An asparagine on a helix of Endoribonuclease L-PSP, from Bacillota, is the landmark of this binding site: three heavy-chain residues of the starting antibody Fv gather around it. All structures and outcomes here are computed, and none has been checked by experiment.

Target: MSIRIISTVKAPGAVGPYSQAVKAGDFLFASGQLGINPATGKLPDGAAAQAEQSLKNVGAILQDAGVSYDDVVKTTVYLSNMNDFGAVNAVYASFFKKTLPARSCVEIGKLPMNGDVEVEVVAYCK

Starting design: VH: QVQLVQSGAEVKKPGASVKVSCKASGYNVINSLTHWVRQAPGQGLEWMGYIDMGTGETKYNEKFKGKATMTSDTSASTAYMELSSLRSDDTAVYYCARQNIFTTKMDYWGQGTTVTVSS VL: DIVMTQSPSTLSASVGDRVTITCKASQSISFILAWYQQKPGKAPKLLISDASNLHSGVPSRFSGSGSGTEFTLTISSLQPDDFATYFCQQTFSYPLTFGQGTKLEIK

Computed backbone of the complex, before any changes:
């Protein structure tokens, strides 16, 4: 089983002891993506905007690994406030139209940078 | 069958306060937000904030912080909004509206409560 | 705050006409936009959610489209019951904001 490190400048760079993603065998494990704009290093205001940027960051990582949103088999959505679920879910649905990954969605105490949303994915490669 | 019924019209003098109620029926309020929206005479709609009917958590439009206080009685399926230190420009119709937290929809609205502030 | 701007402000039309109302957002709201109908003295009534999803019980002559910053509400063949004021609303970011409204009048 081979292990490959995935790194792209089109998603927020790793700022600690982690990779943006790791491919192990046929599976890609992406780090949880906050809604950080990779050009500005900042979070946009609001959970829906952060969800959109988080999923764009996921998309950049997937693209660098040679796969797409349709190859995602598992998502985990971390929310700072479950009252944002409706808007976050609507944004989420715009990225996962064909293949619907298995999903967990949970409210948590705090995200890095006081973020509203973090999205973690696992993709099947080929 | 989903219904929100608001308290009746109020006429108040400047400086007074008013508390508007919004009683829900036909749905489980635990997973819902109750929003408050105002409409000044001849004007459009303005979002004031919401209250989580299950937890009591509130979120306010910054414009109305200090003016509006939102509370709930979950066992009575009733949301309240109190307006303090009333001024003539607080004259408006005040609506409550439901959102299920799993959607984006404000899909059911109360009939509105007219608050008139005059000397 | 995300500013929602509707056009036209007033629209005159006849029964049977096809009408289109537009709503522009000051920044992208993805597709998280709702349309409401309001008649004088009445609460707003939800017509469309998430830009294009017809709300239950709303006649199929109503349709919505758009994403990003530009959205449209279309009524394919006006009926007498459709003369009202129409509002768009974004639910993408707090504070939630409405367009200023479009009054649809009988020509």
């Amino acid at each position: 089983m081979s292990i490959r490190i995935i790194s792209t400048v089109k998603a927020p760079g790793a700022v600690g002891p982690y990779s943006q993603a790791v491919k192990a065998g046929d599976f890609l494990f992406a780090s949880g993506q906050l809604g950080i704009n990779p050009a500005t290093g900042k979070l946009p205001d609001g959970a829906a905007a952060q969800a959109e940027q988080s999923l764009k960051n996921v998309g950049a990582i997937l693209q660098d690994a040679g796969v797409s949103y349709d190859d995602v088999v598992k998502t985990t959505v971390y929310l700072s406030n479950m009252n944002d679920f409706g808007a976050v879910n609507a944004v989420y649905a715009s990225f996962f139209k064909k293949t619907l990954p298995a999903r967990s969605c949970v409210e948590i105490g705090k995200l890095p940078m006081n973020g509203d949303v973090e999205v973690e994915v696992v993709a099947y490669c080929k | 069958q989903v219904q929100l019924v608001q308290s009746g019209a109020e006429v108040k003098k400047p400086g007074a306060s008013v508390k508007v109620s919004c009683k829900a029926s036909g749905y489980n309020v635990i997973n819902s937000l109750t929003h408050w929206v105002r409409q000044a005479p001849g004007q459009g709609l303005e979002w004031m904030g919401y209250i989580d009917m299950g937890t009591g958590e509130t979120k306010y439009n910054e414009k109305f912080k200090g003016k509006a206080t939102m509370t709930s009685d979950t066992s009575a399926s009733t949301a309240y909004m109190e307006l303090s230190s009333l001024r003539s420009d607080d004259t408006a119709v005040y609506y409550c509206a439901r959102q299920n937290i799993f959607t984006t929809k404000m899909d059911y609205w109360g009939q509105g409560t007219t608050v008139t502030v005059s000397s | 705050d995300i500013v929602m701007t509707q056009s036209p402000s007033t629209l005159s039309a006849s029964v049977g006409d096809r009408v289109t109302i537009t709503c522009k957002a000051s920044q992208s709201i993805s597709f998280i936009l709702a349309w409401y109908q309001q008649k004088p003295g009445k609460a707003p009534k939800l017509l469309i959610s998430d830009a294009s999803n017809l709300h239950s019980g709303v006649p199929s002559r109503f349709s919505g489209s758009g994403s990003g910053t530009e959205f449209t509400l279309t009524i394919s063949s006006l009926q007498p019951d459709d003369f009202a004021t129409y509002f768009c609303q974004q639910t993408f970011s707090y504070p939630l904001t409405f367009g200023q409204g479009t009054k649809l009048e009988i020509k």

Numbering runs sequentially along each chain, and antibody residues are marked heavy or light. The asparagine is target N83. The heavy chain covers it and its neighbors, while the light chain rests on target A48, A49, A87, A90 and S94.

Heavy D52 hydrogen-bonds to target N83, and light S93 grazes target D45. What do heavy D52N and light S93R do together?

Result: The pair is predicted to stabilize the complex, making this the running best. Heavy N52 keeps the hydrogen bond and adds packing, while light R93 lies against target D45 in a salt bridge. Light I32 loses its packing on target A87. The charge pairing plausibly helps, though neither edit is tested alone.

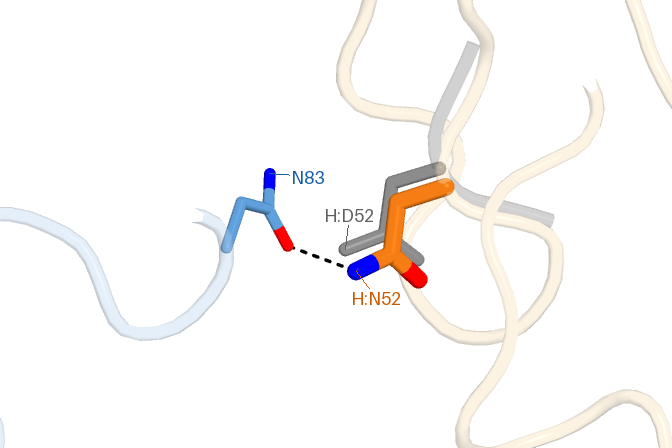
Heavy D52N beside target N83, with the old side chain gray, the new one orange and the target blue. Throughout, dashed lines are the polar contacts of just the one model drawn; the text follows the consensus of the predictions, so the two can differ.

Light D50 and T91 skim target A90 and A87, respectively. How do light D50F and T91S fare?

Result: The modelled interaction gets far weaker, and both edits are dropped. The antibody cannot be placed reliably, leaving no contacts to explain why.

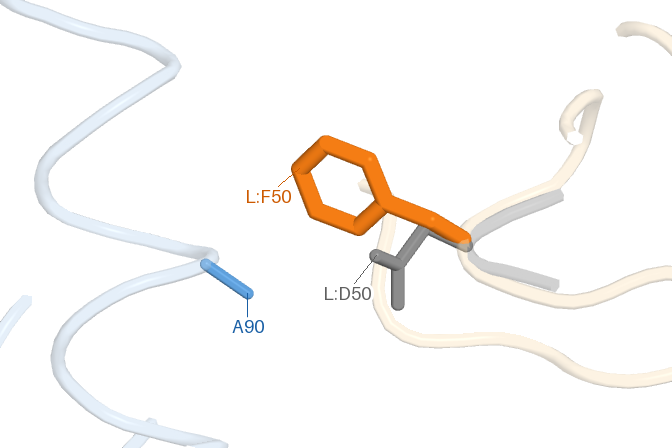
Light D50F beside target A90.

Heavy T103 brushes target G86, as light T91 does target A87. What about heavy T103E with light T91S?

Result: This design is inferior by the score, so the running best stands. Heavy E103 grazes target G86 and A87, light S91 grazes target A48 and A87, and light R93 gains packing on target A49. None of this clearly explains the decline.

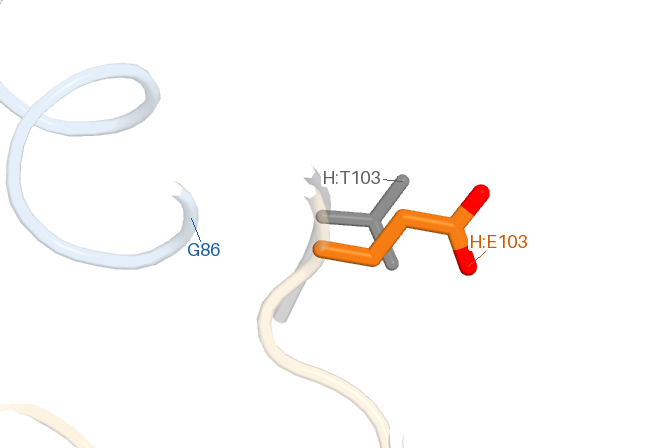
Heavy T103E beside target G86.

Heavy F102 rests on target F85, and light S30 hydrogen-bonds to target E52. What follows from heavy F102Y and light S30L?

Result: The design is expected to be a stronger binder, and both edits carry forward. Heavy Y102 keeps the aromatic contact, light L30 replaces the hydrogen bond with packing, and light I32 eases off target V91. Leucine may suit the glutamate's carbon stem, but the credit cannot be divided.

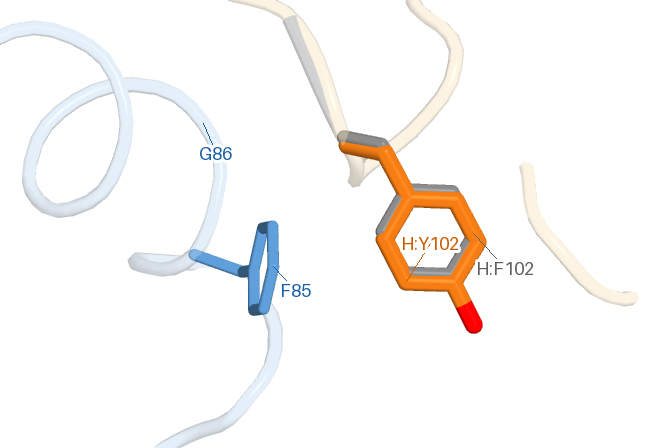
Heavy F102Y with target F85 and G86.

How does heavy N52H affect a position that hydrogen-bonds to target N83?

Result: It is predicted to destabilize the complex, so asparagine stays. Histidine loses the bond and makes only glancing contact. Its ring probably fits the geometry less well than the smaller aspartate or asparagine.

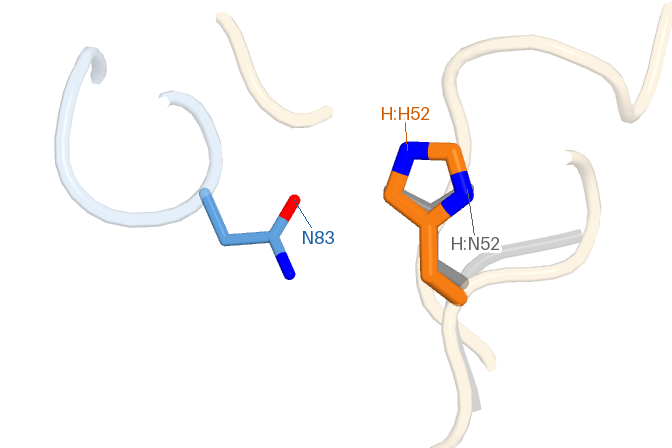
Heavy N52H beside target N83.

What does heavy T103E do alone, where threonine just reaches target G86?

Result: The modelled interaction is essentially unchanged, and the edit is not kept. Glutamate makes the same faint contact. This suggests that light T91S was the liability in their earlier pairing, although the background has since changed.

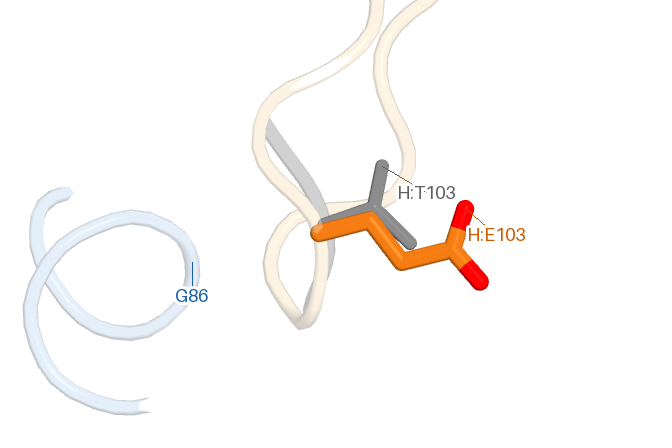
Heavy T103E near target G86.

Heavy L33 sits against target N83, and light D50 skims target A90. What happens with heavy L33F and light D50N?

Result: A far weaker binder is expected, and the running best holds. Both new residues keep the old contacts, so the cause is unclear. The ring could fit poorly, or the lost charge could matter.

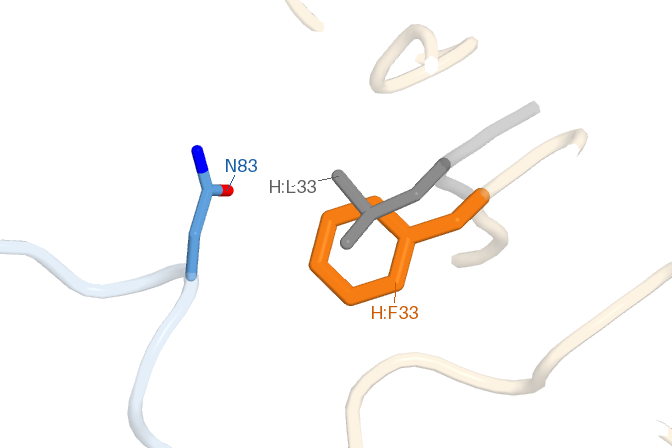
Heavy L33F beside target N83.

With heavy L33 against target N83 and light T91 grazing target A87, how do heavy L33Q and light T91Y compare?

Result: The pair is far inferior by the score and is discarded. No dependable binding arrangement emerges. Added polarity at the first position or bulk at the second might be responsible.

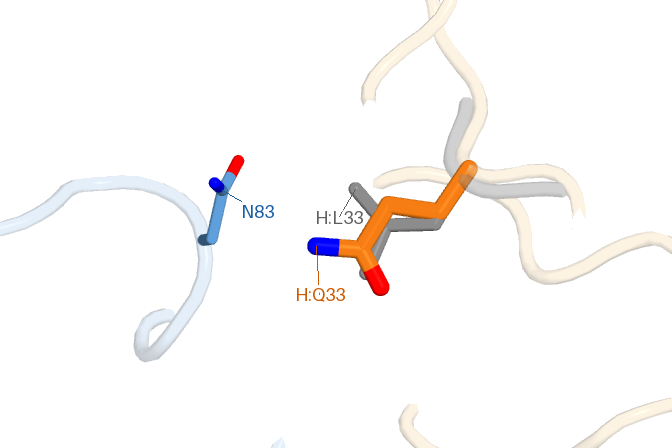
Heavy L33Q near target N83, with the variant laid onto the earlier design's pose.

Heavy Y50 both presses against target N83 and hydrogen-bonds to it. What is the effect of heavy Y50K?

Result: The edit is predicted to destabilize the complex severely, so tyrosine remains. The antibody's placement becomes uncertain. A flexible, charged lysine probably cannot replace a ring that offers a flat surface and a fixed hydroxyl.

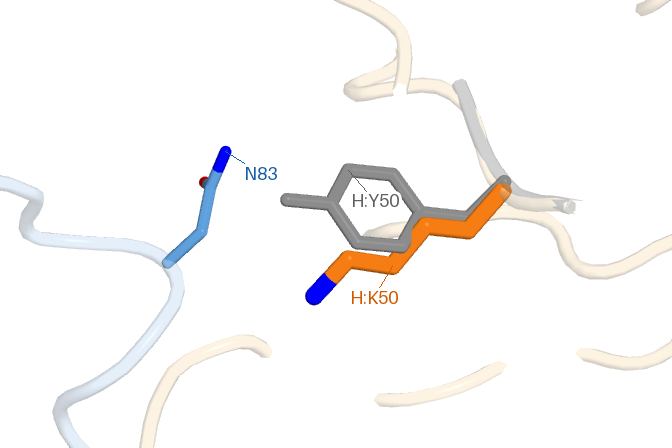
Heavy Y50K near target N83, overlaid on the earlier design's pose.

Heavy T104 lightly touches target G86, A87 and A90, while light F31 lies on target A90 and S94. Where do heavy T104M and light F31W lead?

Result: The modelled interaction gets much weaker, and neither edit stays. There is no trustworthy structure to inspect. Both side chains grow, so crowding against the helix is plausible.

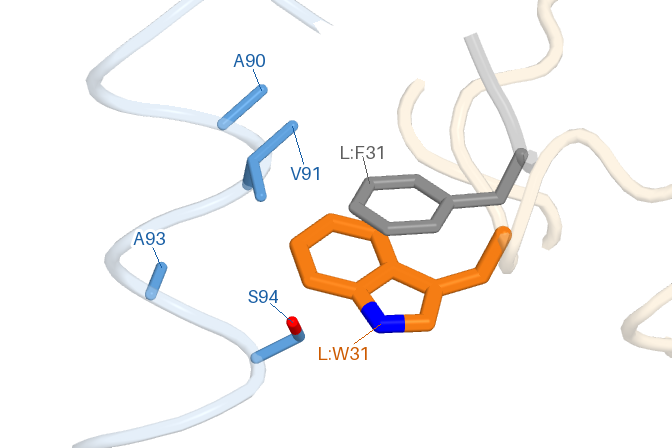
Light F31W with target A90, V91, A93 and S94.

Heavy I101 forms a backbone-to-backbone hydrogen bond with target G86. What does heavy I101R change?

Result: This is expected to be a much weaker binder and is set aside. The prediction settles on no clear pose. Arginine has the same backbone groups, so its length or charge presumably disturbs the loop's close approach.

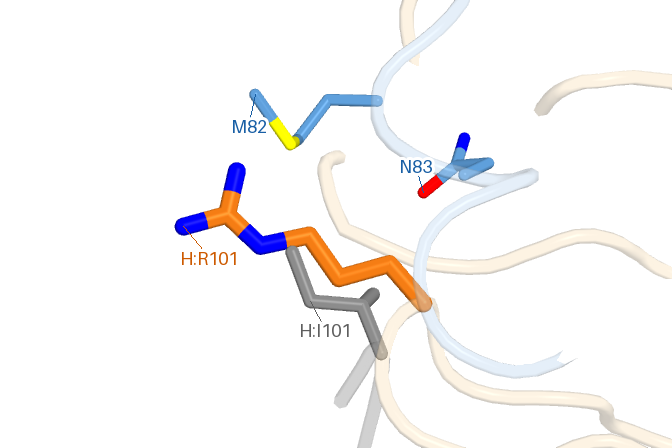
Heavy I101R with target M82 and N83.

Heavy L33 leans on target N83, and light R93 forms a salt bridge with target D45. How about heavy L33I with light R93Y?

Result: By the score, the design is inferior, and the running best is retained. Heavy I33 still meets target N83, but light Y93 trades the salt bridge for packing on target A49. Heavy Y50 loses its hydrogen bond, heavy I101 gains packing on target M82 and N83, and light L30 shifts from target E52 to V91. The lost polar bonds may outweigh the added packing.

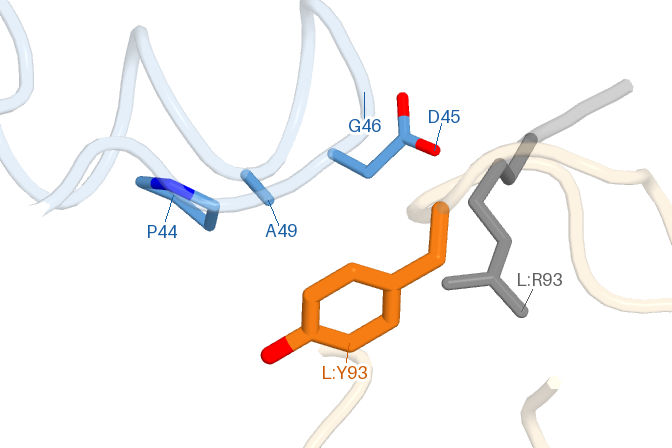
Light R93Y with target P44, D45, G46 and A49.

Light I32 sits loosely over target A48, A87 and V91. What comes of light I32L?

Result: The modelled interaction gets stronger, and this becomes the running best. Leucine keeps those faint contacts and also brushes target A90. Its different branching may fit this nonpolar patch better, though the contacts change little.

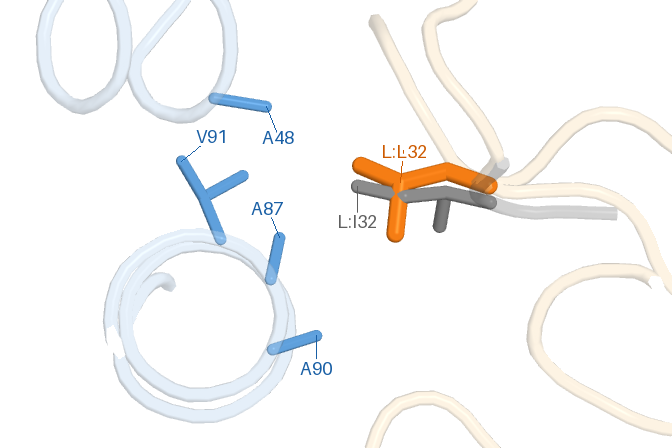
Light I32L with target A48, A87, A90 and V91.

Light L30 rests against target E52. How does light L30G fare?

Result: A weaker binder is expected, so leucine stays. Glycine holds no consistent contact, although light L32 now settles onto target A87. Leucine and serine both engage target E52, so losing that contact may be the cost.

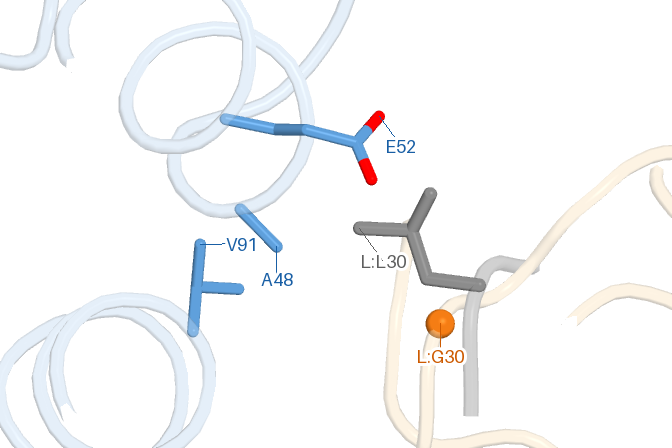
Light L30G with target A48, E52 and V91.

The best design overall carries heavy D52N and F102Y with light S30L, I32L and S93R. It is expected to be a far stronger binder than the start, and its interface is predicted with confidence.

Final design: VH: QVQLVQSGAEVKKPGASVKVSCKASGYNVINSLTHWVRQAPGQGLEWMGYINMGTGETKYNEKFKGKATMTSDTSASTAYMELSSLRSDDTAVYYCARQNIYTTKMDYWGQGTTVTVSS VL: DIVMTQSPSTLSASVGDRVTITCKASQSILFLLAWYQQKPGKAPKLLISDASNLHSGVPSRFSGSGSGTEFTLTISSLQPDDFATYFCQQTFRYPLTFGQGTKLEIK

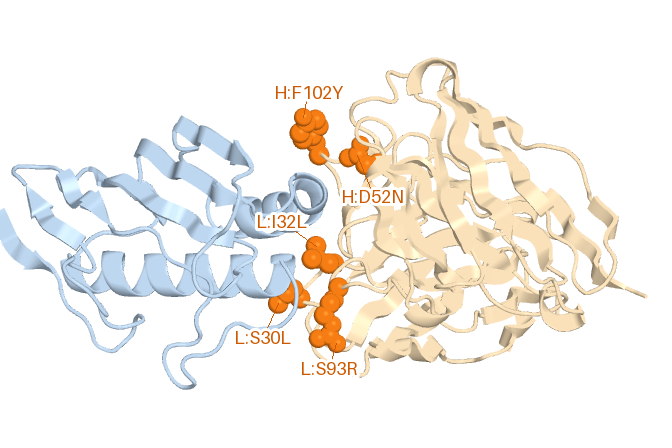
The final complex, with the target pale blue, the binder pale orange and side chains that differ from the start as orange spheres.

The predictions favor surrounding target N83 with leucine packing from heavy L33 and hydrogen bonds from heavy Y50, N52 and E57, the last also bonding to target N81. Nearby, heavy I101 pairs its backbone with target G86, and heavy Y102 offers a ring to target F85.

On the light chain, they favor a positive R93 facing target D45 and leucines at positions 30 and 32. The aromatic light F31 covers target A90 and S94, and light F92 covers target A48 and A49.

The clearest edits to avoid are heavy Y50K and I101R, followed by heavy N52H and light L30G. Replacements at heavy L33 and T104, and at light F31, D50 and T91, also deserve caution, though they appear only in pairs and the blame remains uncertain.